We start with a nanobody resting against a mostly helical face of its target, a carrier domain-containing protein from Bacillales. All three of its binding loops, the CDRs, take part. Every structure and binding effect we discuss is computed, and none has been measured.

Here is the target: MTTNMLIEEIKGALEEVLNTKEERPIGLETSLFEELHLDSTSVLELLMTLEDRIDGLEIDPDELEPEVFSTVGSLAEYIERQLVAV

And here is the starting nanobody: EVQLVESGGGLVQPGGSLTLSCAASGSLSGLILEAWYRQAPGKKRELVAGILLRRFLEYMDSVKGRFTISRDNAKNSVYLQMNSLRAEDTAVYYCAAFLQPGSKRYQWYWGQGTLVTVSS

Backbone model:
């Protein structure tokens, strides 16, 4: 899976979880908490949605660090690492 | 495999304080959310406070500044310190944990609940 394809999957998952029509561009530097206002419920749904949409992805909640959720880009980097480490 | 046991509920006067405890037995591997929910008669269960991904604290608006959620990793326990209690805080309080112990396996665990009554 290319980085661009992964970013599109993340965007799709976010739109599904937030259940809103987000009109502003979502890019690599988009902040998940400050700009998209994720809360606990949204994070739970996002993780489940990403594992469902991305074959071979195994998210390990015990290794997640705060910087993973800084931006769309940092989340994409985390997912790429999980897919390679399989 | 995970059991959650709440304690600390009871009758308290308005303005009083209580500390709820939730002891977990079993493995919390894959823990996503530890939380306190509450349910008053005739109302829907609502999230009171939570610890997301072992780090991010969240509170419902009506309890901010009055309630504090915390965790003791050595005792595998979660606490809810409730101060400045009001009649509207009367409810059964449930400890809950949401885990992902394996890929695409998600599981909620709930305690049996502990009653908090705030009455003059």
């Amino acid at each position: 899976m290319t980085t661009n394809m992964l970013i599109e999957e993340i965007k799709g998952a976010l739109e599904e979880v937030l259940n809103t029509k987000e009109e502003r561009p979502i890019g690599l530097e988009t902040s998940l908490f400050e700009e998209l206002h994720l809360d606990s419920t949204s994070v739970l749904e996002l993780l489940m949605t990403l594992e469902d949409r991305i074959d071979g992805l195994e998210i390990d909640p015990d290794e997640l660090e705060p910087e993973v959720f800084s931006t769309v880009g940092s989340l994409a980097e985390y997912i790429e690492r999980q897919l390679v480490a399989v | 495999e995970v059991q959650l046991v709440e304690s600390g509920g009871g009758l308290v006067q308005p303005g009083g304080s209580l500390t709820l405890s939730c002891a977990a037995s079993g493995s919390l591997s894959g823990l996503i959310l530890e939380a306190w929910y509450r349910q008053a008669p005739g109302k829907k269960r609502e999230l009171v406070a939570g610890i997301l991904l072992r780090r991010f604290l969240e509170y419902m608006d009506s309890v901010k500044g009055r309630f504090t959620i915390s965790r003791d990793n050595a005792k595998n326990s979660v606490y809810l310190q409730m101060n400045s209690l009001r009649a509207e805080d009367t409810a059964v309080y449930y400890c809950a944990a949401f885990l992902q112990p394996g890929s695409k396996r998600y599981q909620w665990y709930w305690g049996q609940g502990t009653l908090v009554t705030v009455s003059s």

We number residues sequentially along each chain, without an antibody numbering scheme. The target offers a hydrophobic patch made of Leu44, Leu47 and Met48, which the binder covers with Ile32 and Leu33 from CDR1 and Phe98, Tyr106 and Trp108 from CDR3. In CDR2, binder Leu52 lies against target Ser40 and Val43, and binder Leu53 against target Leu64 and Phe69. Around these contacts the target is acidic, with Asp39, Glu51, Glu58 and Asp62 all near the binder. Notice that each chain has its own Glu58.

We compare each design with the best so far, which we call the working design. Mutations carry forward only when their design improves on it.

## Design 1: Y106I

Binder Tyr106, in CDR3, lies against target Met48 and hydrogen-bonds to target Glu51. Replacing it with isoleucine is predicted to impair binding. The variant cannot be placed reliably on the target, so we have no new contacts to inspect. Isoleucine is shorter and has no hydroxyl, so it probably cannot serve both partners.

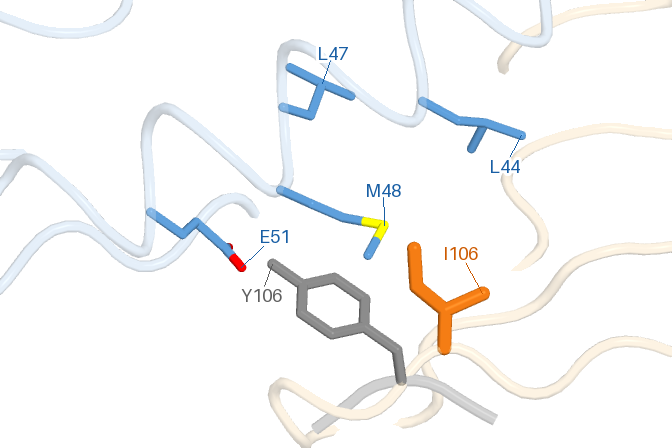
Y106I is shown with target Leu44, Leu47, Met48 and Glu51, with the old side chain in gray, the new one in orange and target residues in blue. Throughout, dashed lines are the polar contacts of just the one model drawn; a bond that most other predictions lack is treated as absent in the text.

## Design 2: G30S

In CDR1, binder Gly30 hydrogen-bonds through its backbone to target Asp62. With serine here, computed binding goes down, and the binder's position becomes uncertain. Serine has the same backbone groups, so the loop may need the small size or the conformational freedom of glycine.

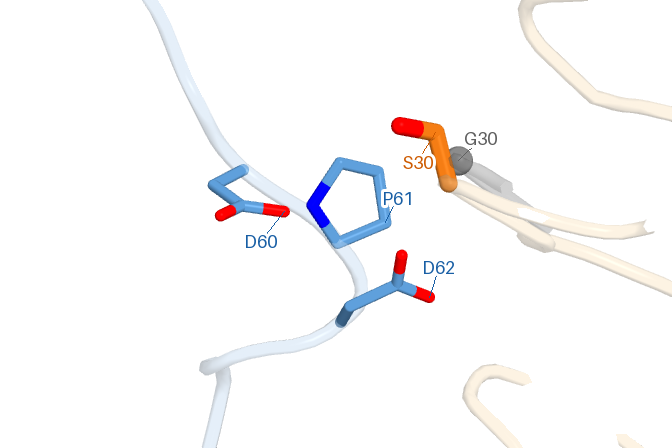
The G30S variant is laid onto the earlier design's pose, beside target Asp60, Pro61 and Asp62.

## Design 3: E58T

Binder Glu58, in CDR2, hydrogen-bonds to both the backbone and the side chain of target Ser40, while sitting close to the negative charge of target Asp39. Threonine in its place is predicted to impair binding. No dependable arrangement of the complex emerges. Plausibly, threonine is too short to reach Ser40, and that costs more than removing the repulsion saves.

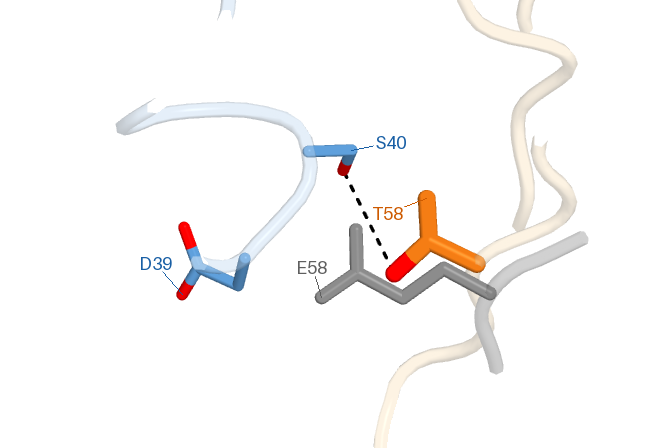
E58T is shown beside target Asp39 and Ser40.

## Design 4: S29M/F98R

Now two binder residues change together: Ser29, which only grazes target Asp62, and Phe98, which rests on target Leu44 and Met48. Computed binding drops, and we get no trustworthy view of the new contacts. A charged arginine on the hydrophobic patch is the natural suspect, but we cannot separate its effect from that of the methionine.

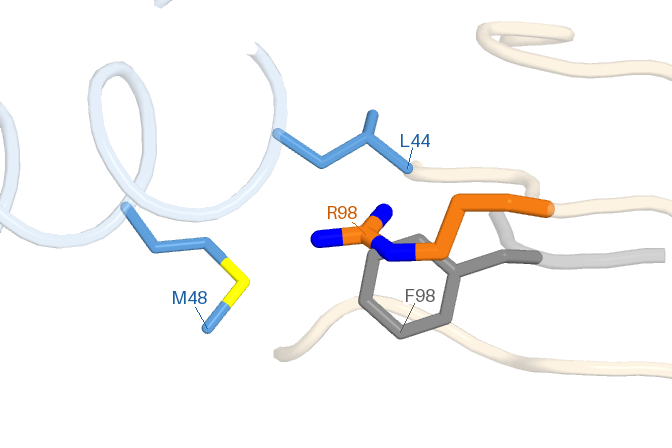
F98R appears with target Leu44 and Met48.

## Design 5: S103V

Binder Ser103, in CDR3, touches the target's Glu58. With valine there, computed binding is essentially unchanged. Valine touches the same glutamate, which suggests that the serine hydroxyl contributes little. The starting nanobody remains our working design.

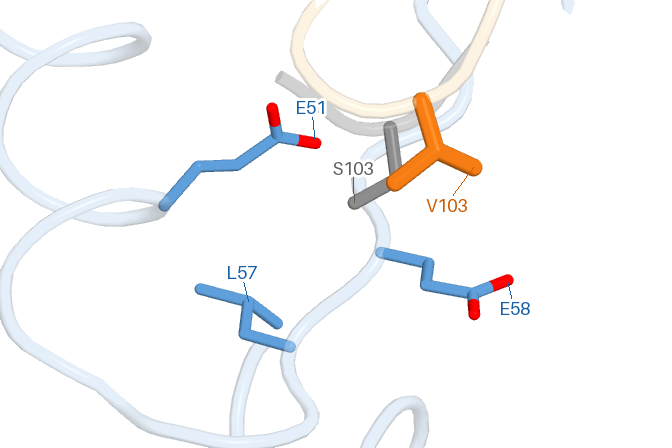
S103V is drawn with target Glu51, Leu57 and Glu58.

## Design 6: Q100K/S103R

Staying in CDR3, lysine replaces binder Gln100, which hydrogen-bonds to target Glu51, and arginine replaces Ser103, next to target Glu58. Computed binding goes up sharply, and this becomes the working design.

Lys100 forms a salt bridge with target Glu51, hydrogen-bonds to the backbone of target Ile59 and lies against target Pro61. Arg103 keeps the contact with target Glu58 and adds a hydrogen bond to the backbone of target Leu57. Long, positive side chains probably suit this edge because they can reach both carboxylates and backbone carbonyls. The credit belongs to the pair, since we never see either mutation alone.

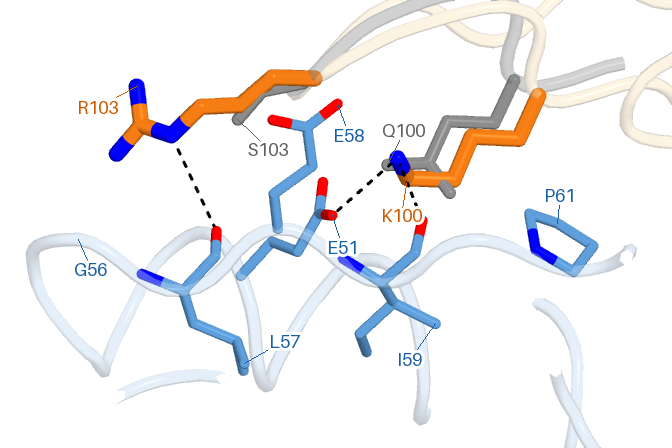
Q100K/S103R is shown among target Glu51, Gly56, Leu57, Glu58, Ile59 and Pro61.

## Design 7: E58L/Y106G

Leucine replaces binder Glu58, the partner of target Ser40, and glycine replaces binder Tyr106, the partner of target Met48 and Glu51. Together they are predicted to impair binding severely, and the complex has no well-defined arrangement. Neither new residue can make side-chain hydrogen bonds, and glycine also gives up the ring's packing. Two separate anchors are probably weakened, in proportions we cannot tell.

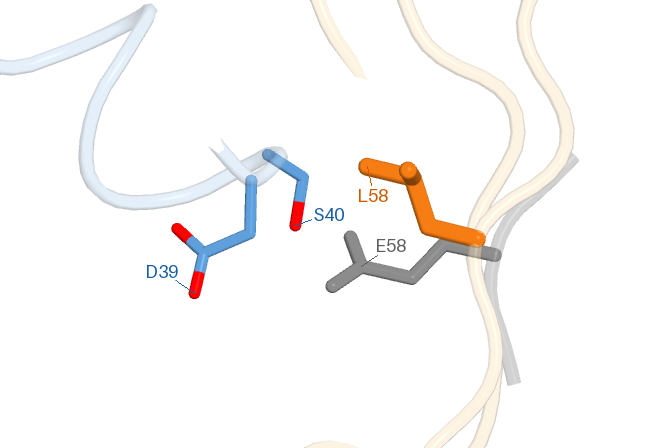
E58L is drawn next to target Asp39 and Ser40.

## Design 8: E58Q

Glutamine keeps the shape of binder Glu58, beside target Asp39 and Ser40, but removes its charge. Computed binding goes down. Gln58 still touches Asp39 and hydrogen-bonds to the backbone and side chain of Ser40, while elsewhere binder Arg103 loses its bond to target Leu57.

Ser40 lies at the start of a helix, where backbone NH groups often favor a negative partner. A preference for a carboxylate there would fit the results with threonine, leucine and glutamine alike.

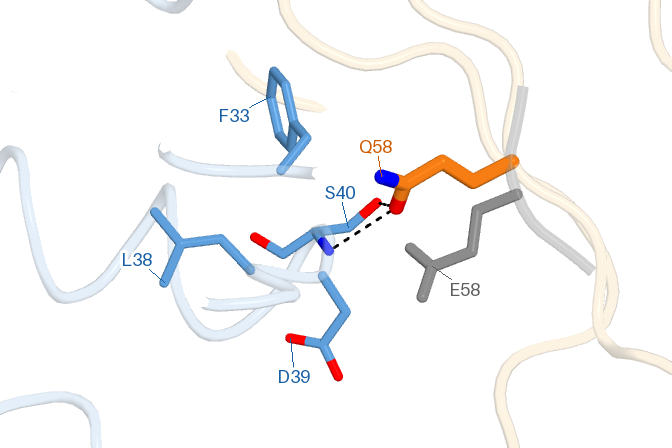
E58Q appears with target Phe33, Leu38, Asp39 and Ser40.

## Design 9: L99K

Binder Leu99 sits in CDR3 but has no lasting contact with the target. Changing it to lysine is predicted to improve binding, so L99K joins the working design. The lysine has no regular partner either, so contacts do not explain the gain. Longer-range attraction to the acidic target is one possibility, and an effect on the loop's shape is another.

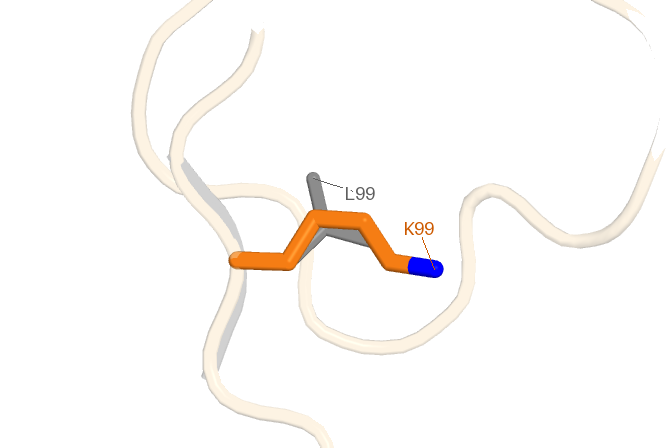
L99K is shown alone, with no target residue near enough to draw.

## Design 10: R103P/W108E

Binder Arg103, against target Glu58, becomes proline, and binder Trp108, against target Leu44, becomes glutamate. We see a large fall in computed binding. Pro103 still touches target Glu58, but Glu108 finds no stable partner, and binder Phe98 loses contact with target Met48. Lost hydrophobic cover, a constrained loop and a more negative binder could each contribute, and we cannot assign the loss to one mutation.

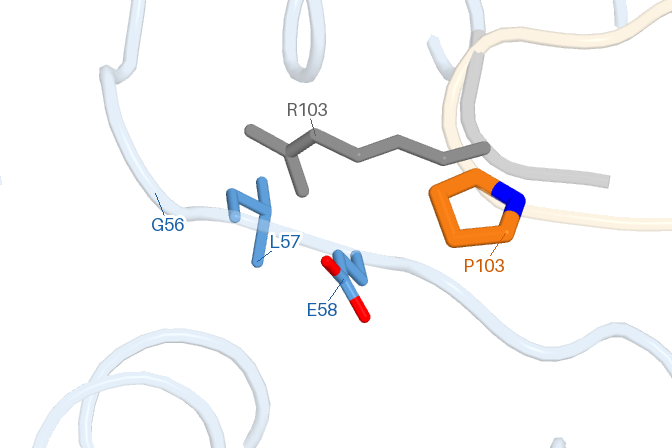
R103P is drawn with target Gly56, Leu57 and Glu58.

## Design 11: F56M

Back in CDR2, methionine replaces binder Phe56, which leans on target Phe33 and Pro66. Computed binding goes up, and we carry F56M forward. Met56 keeps both partners, while binder Leu53 gains a contact with target Pro66 and binder Arg55 gains a salt bridge to target Glu67. The flexible methionine may let its neighbors settle closer than the rigid ring does.

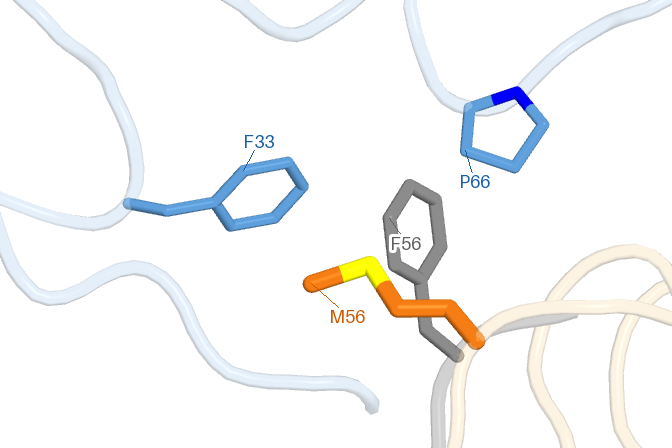
F56M is shown against target Phe33 and Pro66.

## Design 12: R54Y

Binder Arg54 forms a salt bridge with target Asp62. Swapping it for tyrosine leaves computed binding about where it is, so the working design keeps arginine. Tyr54 makes no persistent contact, although binder Leu53 now touches target Glu65. Either the salt bridge is worth little, as is common for those exposed to water, or the extra packing offsets its loss.

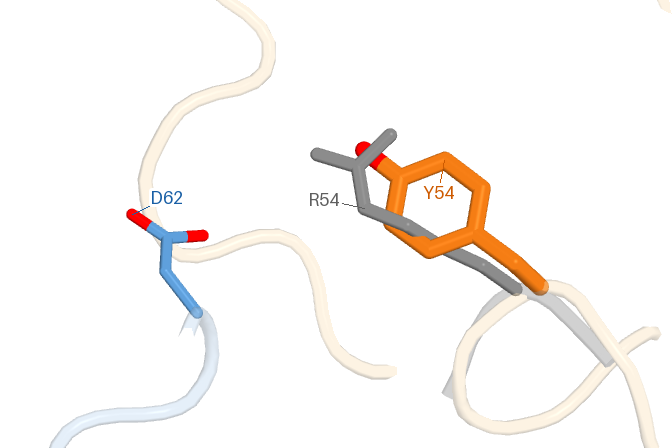
R54Y appears beside target Asp62.

## Design 13: L53V

In the working design, binder Leu53 nestles among target Leu64, Pro66 and Phe69. Shortening it to valine is predicted to impair binding greatly. Val53 still reaches Leu64 and Pro66, but not Phe69.

Other contacts shift too. Binder Arg55 loses its salt bridge to target Glu67, binder Tyr106 leaves target Leu47, and binder Lys104 trades its hydrogen bond to the backbone of target Glu51 for packing. Leucine's reach toward Phe69 seems to help seat the whole binder.

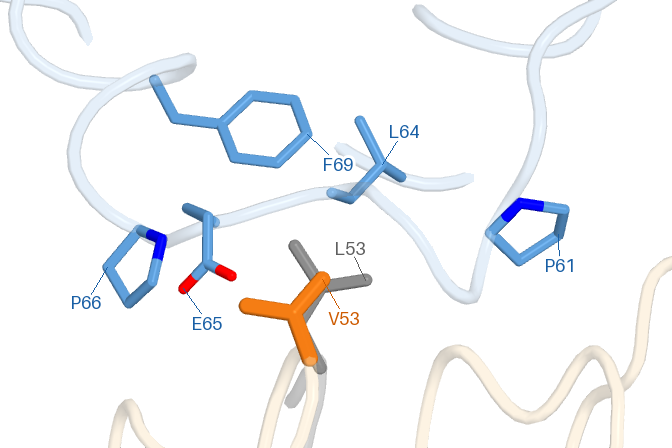
L53V is drawn among target Pro61, Leu64, Glu65, Pro66 and Phe69.

## Design 14: L53Y

What about a larger residue against the same target Leu64, Pro66 and Phe69? With tyrosine in place of binder Leu53, computed binding goes down steeply. Tyr53 touches target Pro61, Leu64 and Phe69 but loses Pro66. Binder Tyr106 again leaves target Leu47, and binder Lys104 rearranges against target Glu51.

So touching Phe69 is not sufficient. Taken together, valine and tyrosine suggest a site that selects for the size and shape of leucine.

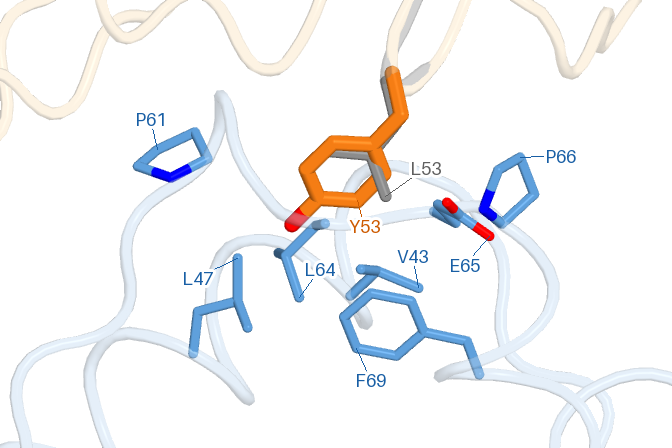
L53Y is shown with target Val43, Leu47, Pro61, Leu64, Glu65, Pro66 and Phe69.

## Design 15: S29H

Binder Ser29 hydrogen-bonds to target Asp62 in the working design. Histidine here makes no appreciable difference to predicted binding, and serine stays. His29 bonds to the same aspartate, so this position appears to accept hydrogen-bond donors of quite different sizes.

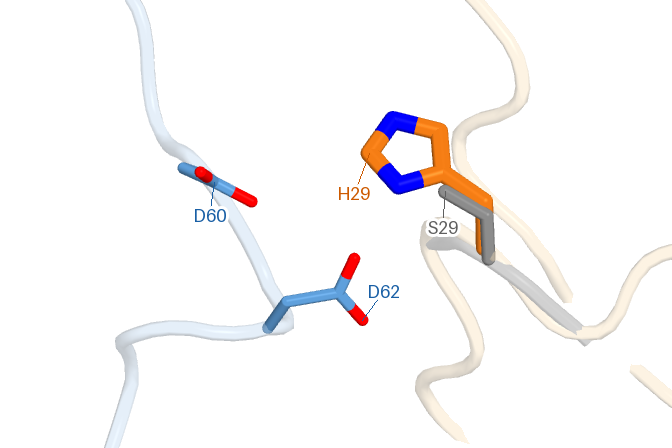
S29H appears with target Asp60 and Asp62.

## Design 16: K104R

Arginine replaces binder Lys104, which hydrogen-bonds to the backbone of target Glu51. Computed binding holds roughly level, so we keep lysine. Arg104 preserves that bond and adds a salt bridge to target Asp52. The new pairing may only just repay the cost of pulling both charges away from water.

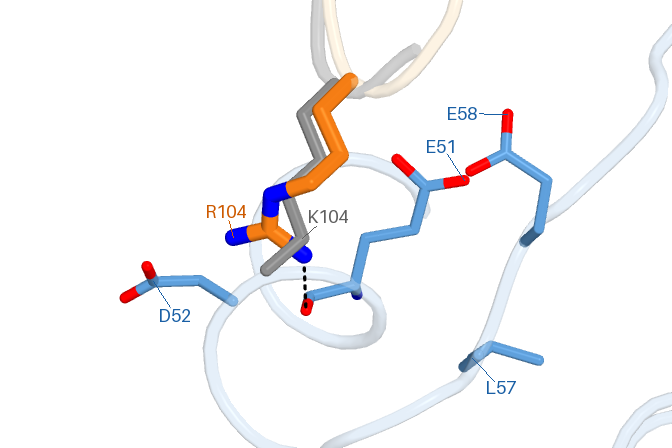
K104R is drawn with target Glu51, Asp52, Leu57 and Glu58.

## Design 17: L33V

In CDR1, binder Leu33 lies against target Ser40 and Leu44. Valine at this position is predicted to impair binding by a wide margin. Val33 keeps Leu44 but loses Ser40. Elsewhere, binder Arg54 loses its salt bridge to target Asp62, and binder Lys104 gains packing against target Glu51. Since R54Y gives up that same bridge with little effect, the likelier cause is a poorer fit of the short, branched valine.

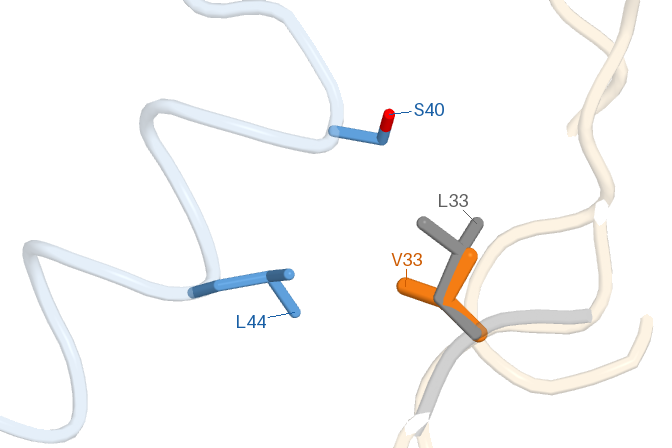
L33V is shown beside target Ser40 and Leu44.

## What this target asks of a binder

The best design in the series carries F56M/L99K/Q100K/S103R, and its computed binding is far better than that of the starting nanobody.

Here is its sequence: EVQLVESGGGLVQPGGSLTLSCAASGSLSGLILEAWYRQAPGKKRELVAGILLRRMLEYMDSVKGRFTISRDNAKNSVYLQMNSLRAEDTAVYYCAAFKKPGRKRYQWYWGQGTLVTVSS

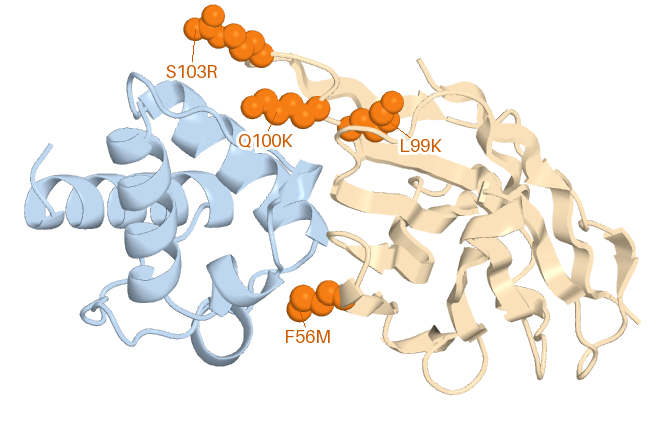
The whole final complex is shown with the target in pale blue, the binder in pale orange and the side chains of F56M/L99K/Q100K/S103R as orange spheres.

The predictions favor a closely fitted hydrophobic center. Binder Ile32, Leu33, Phe98, Tyr106 and Trp108 cover the target's Leu44, Leu47 and Met48 patch, while binder Leu53 fits against target Leu64, Pro66 and Phe69. Single mutations support leucine at binder positions 33 and 53, tyrosine at 106 and methionine over phenylalanine at 56. The case for aromatic rings at 98 and 108 is less direct, because each changes only alongside another mutation.

Around that center, they favor long, positive side chains in CDR3: Lys100 and Arg103, as a pair, facing target Glu51 and Glu58, and Lys99 even without a direct partner. They also favor glycine at binder position 30, and glutamate at binder position 58 to hold target Ser40, despite the like charge nearby. Binder positions 29, 54 and 104 each tolerate the one alternative we see.

To preserve predicted binding, then, avoid resizing Leu33 or Leu53, putting charges on the hydrophobic patch, or removing the carboxylate that meets target Ser40. And be wary of judging a mutation by a single salt bridge, since one can come or go here with little change in computed binding.